# Side-chain edits in a minibinder against Tumebacillus DivIVA

Target, DivIVA from Tumebacillus (possibly a single domain): MPKITKRSLWGYAPDSVDAVIHTLQTQHDEKIRHLQVELEELTQSNDRLHTEIASLQESMQNTADEQIATMLLQAHLEQTREVYEMLEEIKLLEEKQEEVLEVTHLHKESVVHQVLDKLKQLEVNLQQQVKEGEHGGTSGL

Starting design, a 71-residue minibinder: MSEEEKEELKKEIAETFDRVQELSDIEFEIIIKLLKKIGADPDFIESVRKNHEKKKELIEEAKERLLKLVD

Predicted structure:
Amino acid sequence: MPKITKRSLWGYAPDSVDAVIHTLQTQHDEKIRHLQVELEELTQSNDRLHTEIASLQESMQNTADEQIATMLLQAHLEQTREVYEMLEEIKLLEEKQEEVLEVTHLHKESVVHQVLDKLKQLEVNLQQQVKEGEHGGTSGL
Amino acid sequence: MSEEEKEELKKEIAETFDRVQELSDIEFEIIIKLLKKIGADPDFIESVRKNHEKKKELIEEAKERLLKLVD
Repeated sequence: MPKITKRSLWGYAPDSVDAVIHTLQTQHDEKIRHLQVELEELTQSNDRLHTEIASLQESMQNTADEQIATMLLQAHLEQTREVYEMLEEIKLLEEKQEEVLEVTHLHKESVVHQVLDKLKQLEVNLQQQVKEGEHGGTSGL
Repeated sequence: MSEEEKEELKKEIAETFDRVQELSDIEFEIIIKLLKKIGADPDFIESVRKNHEKKKELIEEAKERLLKLVD
């Protein structure tokens, strides 16, 4: 329940505002439940692949190619999770734009730039992994 | 934000997502090549391929939604 203080100056919300807030809360709760299911499914798939990576390491002799493949696979699974988390942040911002009080221009820009910065970090990490995969993968026999 | 600033930001977002997608596809090709070279189980390779397809879908959805937020 939100607190009503003298600093708010807005007082008690009218009934039509309460109905809008309830609708947004319900939509938000459903999206969170859906996202939780998607995250659980992705987590289970990633856990299965991690288990298979560990089995691959155990069943094969440790060579440079095996080490590079394992490193790239682990990074790939983590990148998939990072992209999903980035998408969750975007969806949460979309939901906040529907609140009674509009998200200010500056707040919106801040969140968009935060997501862009995370994307640029992902780009840098991918560049490094591609370099390592190309040089390590082309090693002699 | 001015319309000019919005267009520059949208261009930066789109180009960055496109570069990430391209690098991700290159990384995937390297992974598959290495997995085949070391004799990985074909079923495991297919699981990696499916995970990569999901990754591509998530990247594209994030791009579309983020560009929409700037509008």

The site was largely helical. Binder helix 1 ran along target residues L116 to E134 and reached D65 to Q79, while helix 2 crossed target N46 to I53, H76 to E94 and K108 to V115. All structures and binding outcomes here came from computational prediction, and none was measured experimentally.

Each mutant was built from and compared with the working design, the best up to that point. Edits refer to binder residues.

## Contacts along both helices

The first mutant combined L9A and T16A in helix 1. L9 had grazed target V112, H113 and L116, and T16 had rested on target L116 and L119. Predicted affinity was essentially unchanged, and the edits were not kept. A9 made no stable contact and A16 still met target L119, suggesting that neither original side chain was essential.

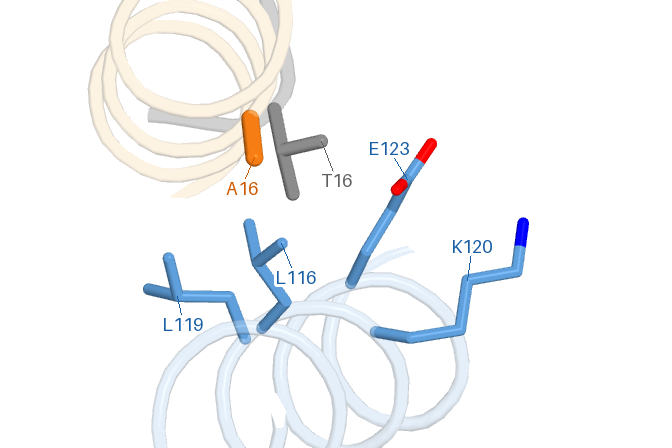
T16A near target L116, L119, K120 and E123, with the old side chain gray, the new one orange and target residues blue. Here and below, any dashes link polar atoms that lie close in one sampled model; the text follows the consensus of the predictions, so the two can differ.

I30S was paired with A62K. In helix 1, I30 had contacted target V130, G133 and E134; in helix 2, A62 had sat loosely against target L87 and I90. The mutant underperformed in silico, yielded no reliable bound structure and was dropped. Losing a nonpolar contact or placing a charge beside nonpolar residues could each explain this.

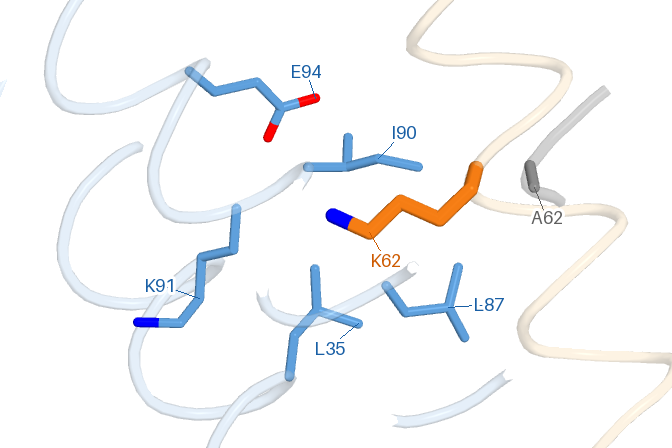
A62K among target L35, L87, I90, K91 and E94.

H52N and K55T altered the middle of helix 2, where H52 had touched target H76, and K55 had hydrogen-bonded to target Q79 and leaned on T80. The pair was predicted to strengthen binding and entered the working design. N52 and T55 still met target H76 and T80, although the bond to Q79 disappeared. Binder N51 gained a hydrogen bond to target S45, and binder K54 a salt bridge to target E41. Shorter side chains may have let the helix settle better, but neither edit was tested alone.

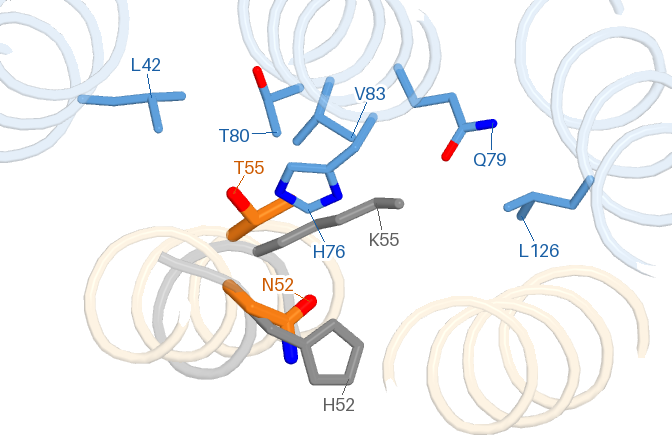
K55T and H52N near target H76, Q79, T80 and V83.

I31L changed a helix 1 residue that had lain against target L72, L73 and H76. Predicted affinity increased, and the edit was carried forward. L31 retained the target leucines but left H76, while binder S24 gained a hydrogen bond to target Q79. Leucine branches farther from the backbone and favors helices, which may have suited this nonpolar patch.

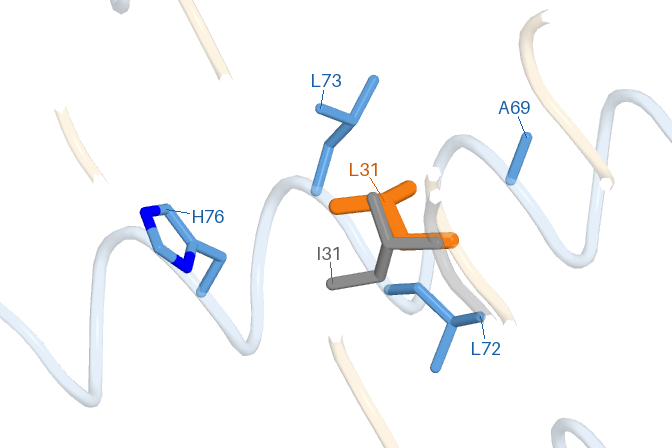
I31L facing target A69, L72, L73 and H76.

## Charged flanks and the region where the helices join

K54R and R65E both lay in helix 2. K54 had formed salt bridges with target E38 and E41. R65 had paired with target E94, contacted L35 and I90, and hydrogen-bonded to the backbone of target K31 despite their like charges. The edits were predicted to weaken binding greatly and were discarded. No dependable complex emerged. Because K54R preserved charge, the likelier cause was the new glutamate facing target E94.

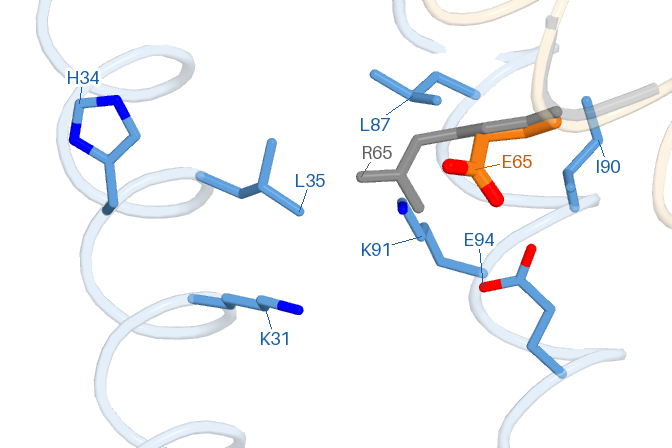
R65E near target K31, L35, I90, K91 and E94.

Next came V20I with E61G. V20, in helix 1, had nestled against target L119, L122 and E123, whereas E61, in helix 2, had only brushed target H34, L35 and L87. The mutant performed about equally in silico and was not adopted. I20 kept the same partners and G61 had no lasting ones, suggesting room for an extra carbon at 20 and little reliance on E61.

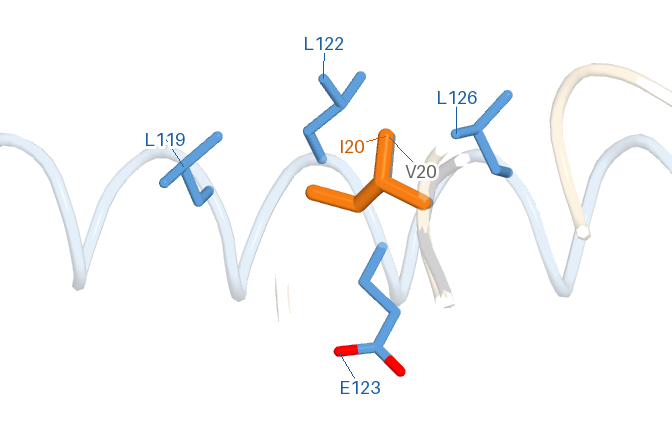
V20I beside target L119, L122, E123 and L126.

E12Y and K37Y placed tyrosines toward opposite ends of helix 1. E12 had touched target L116 and formed a salt bridge with K120, and K37 had formed one with target D65. Predicted affinity decreased sharply, so the working design stood. The model could not place the binder with confidence. Tyrosine cannot form either salt bridge, a plausible cause, though the two losses were not separated.

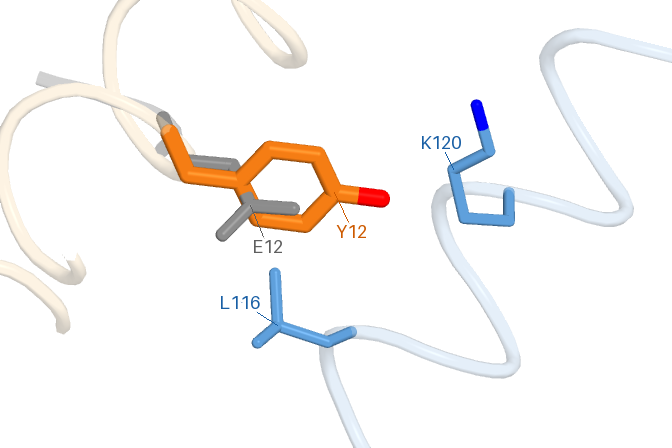
E12Y next to target L116 and K120.

I38M acted alone at the end of helix 1, where I38 had abutted target D65 and E66. It was predicted to weaken binding severely and was rejected. With no reliable complex to inspect, the reason remained uncertain; flexible methionine may have fitted less well than compact, branched isoleucine.

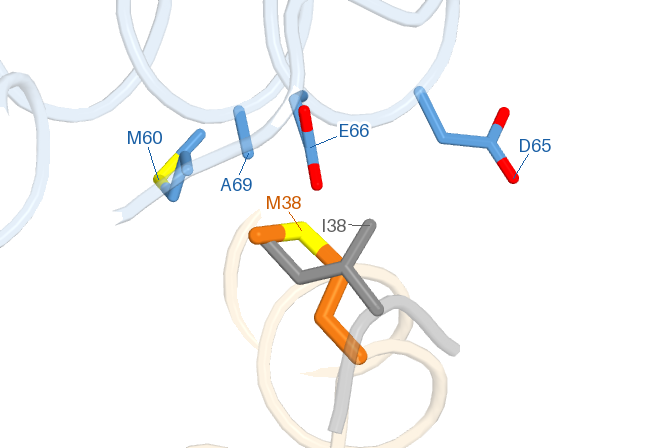
I38M near target M60, D65, E66 and A69.

F44V and S47K modified the start of helix 2. The F44 ring had spanned target E52, I53, L56 and L73, while S47 had made marginal contact with target E52. This mutant underperformed by a wide margin in silico and was set aside. K47 reached target L49 and formed a salt bridge with E52, but V44 had no stable partner. The new charge pair probably could not offset the lost aromatic surface.

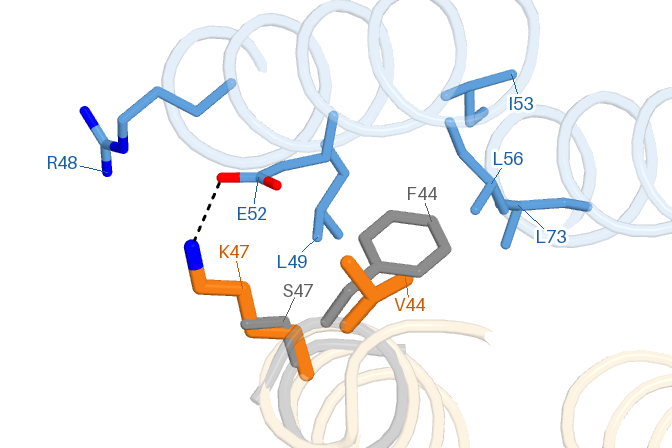
F44V and S47K near target L49, E52, I53, L56 and L73.

F44L changed the same residue, alongside N52H, which restored the original histidine where N52 had touched target H76. A large decrease in predicted affinity followed, and neither edit was retained. H52 still met target H76, but L44 reached only target E52. Like valine, leucine seemed too small to cover the nonpolar patch, although the reversion may also have contributed.

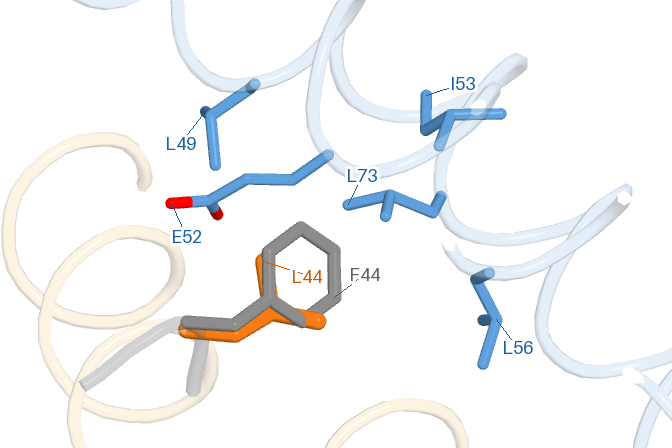
F44L facing target L49, E52, I53, L56 and L73.

## The target's V112 to E123 stretch and neighboring surfaces

T16L and F17W enlarged adjacent helix 1 residues, both of which had contacted target L119. The pair was predicted to weaken binding markedly and was not kept. Both new residues still met target L119, and L16 also reached K120, while binder F44 lost target I53. Added bulk may have shifted the binder, but the contacts gave no clear explanation.

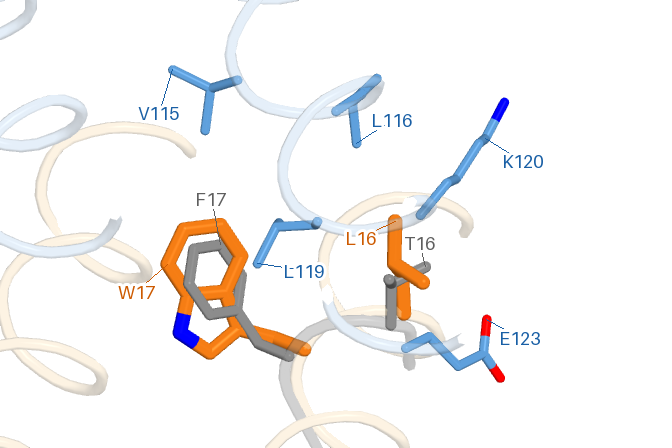
T16L and F17W near target V115, L116, L119, K120 and E123.

V20T and L34Q introduced polar groups into helix 1. V20 had contacted target L119, L122 and E123, and L34 had covered target D65, I68 and A69. The mutant outperformed the working design in silico and replaced it. T20 retained the target leucines. Q34 hydrogen-bonded to the side chain and backbone of target D65, kept I68 and A69, and reached L72. Its amide plausibly suited this boundary between acidic and nonpolar surfaces, though the gain belonged to the pair.

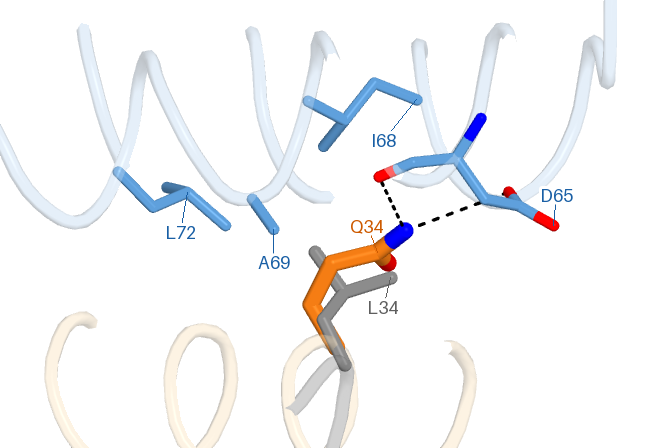
L34Q beside target D65, I68, A69 and L72.

T20A was combined with V48A. T20 had rested on target L119 and L122, and V48, in helix 2, had skimmed target L49, L73 and H76. Predicted affinity decreased steeply, and the mutant was dropped. A20 lost stable contact, and A48 only grazed target L49. Since valine, isoleucine and threonine had all been accommodated, position 20 probably needed more reach than alanine offered, though V48A may have shared responsibility.

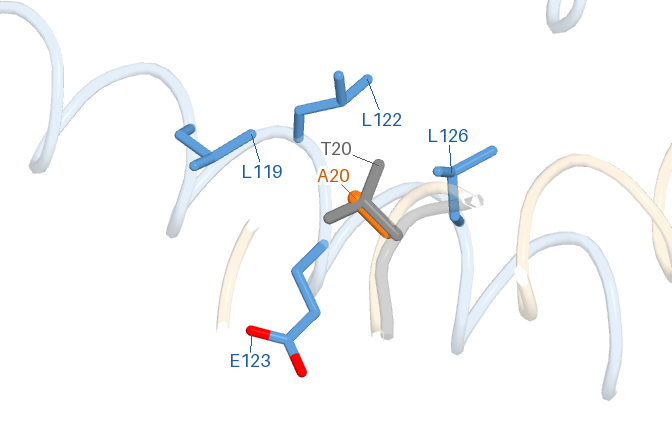
T20A facing target L119, L122, E123 and L126.

L66F and D71S lay near the binder's C terminus. L66 had sat among target I90, V112 and V115, and D71 had lightly touched target K108. No appreciable change in binding was predicted, so the working design remained. F66 kept those partners and added target L116, while S71 made no persistent contact. The patch apparently accepted a larger nonpolar group.

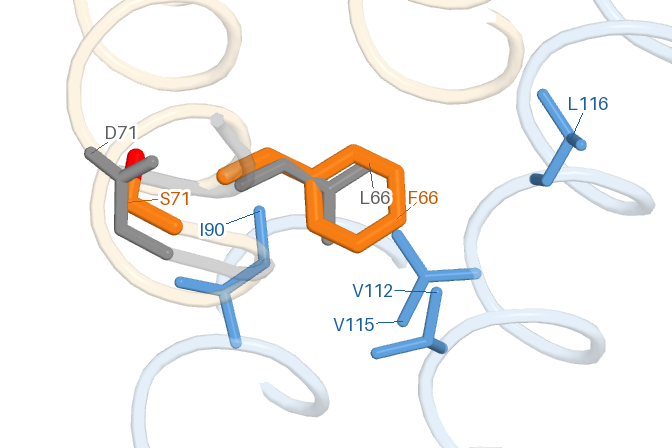
L66F and D71S, shown with target I90, V112, V115 and L116.

R19M replaced a helix 1 arginine that had lain along target E123 and formed a salt bridge with it. This single edit was predicted to weaken binding substantially and was rejected. M19 found no steady partner, suggesting that the positive charge had secured this contact.

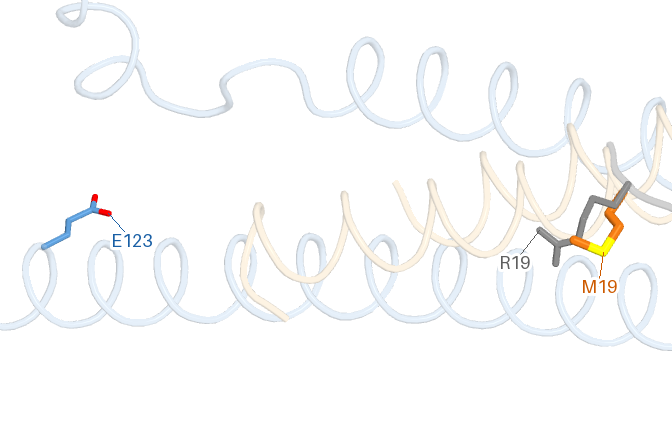
R19M opposite target E123.

L9F was paired with L66N. L9 had touched target H113, and L66 had contacted target I90, V112 and V115. The mutant underperformed heavily in silico and was discarded. F9 added target V112, whereas N66 kept the target valines but lost I90. A short polar amide probably suited this patch less than leucine or phenylalanine, although an effect of L9F could not be excluded.

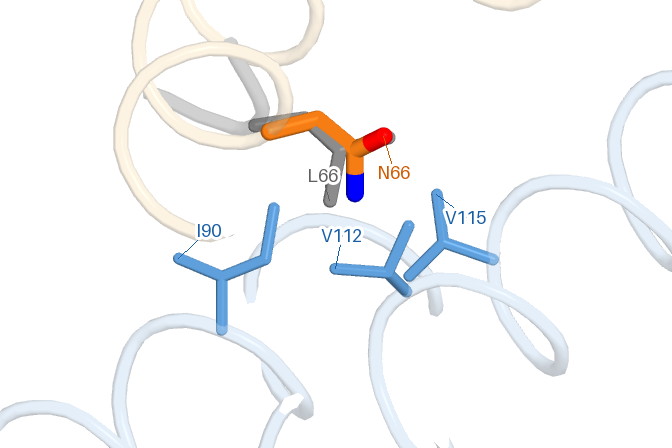
L66N among target I90, V112 and V115.

## What the predictions favored

The best design carried V20T, I31L, L34Q, H52N and K55T. It far outperformed the start in silico, with a confidently modelled interface.

Final sequence: MSEEEKEELKKEIAETFDRTQELSDIEFEILIKQLKKIGADPDFIESVRKNNEKTKELIEEAKERLLKLVD

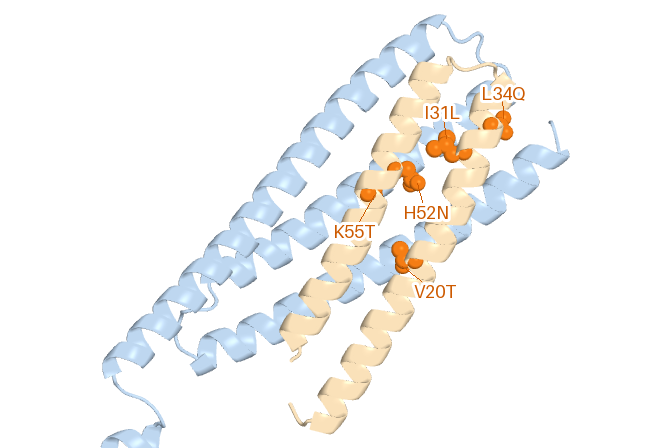
The final complex, with the target pale blue, the binder pale orange and side chains differing from the start as orange spheres.

The predictions favored nonpolar side chains fitted to the target's nonpolar patches: leucine at binder position 31 against target L72 and L73, phenylalanine at 44 against target I53, L56 and L73, and leucine or phenylalanine at 66 against target I90, V112 and V115. They also supported a branched residue at 20 and isoleucine at 38.

Around these patches, they favored complementary charges, most clearly binder R19 with target E123. Paired edits also pointed to binder R65 with target E94, E12 with target K120, and K37 with target D65. Glutamine at 34, hydrogen-bonding to target D65, and the shorter binder pair N52 and T55 accompanied predicted gains.

The changes to avoid, on these predictions, were removing those salt bridges, shrinking position 20 or 44, methionine at 38, a small polar residue at 66, enlarging 16 and 17 together, and combining serine at 30 with lysine at 62.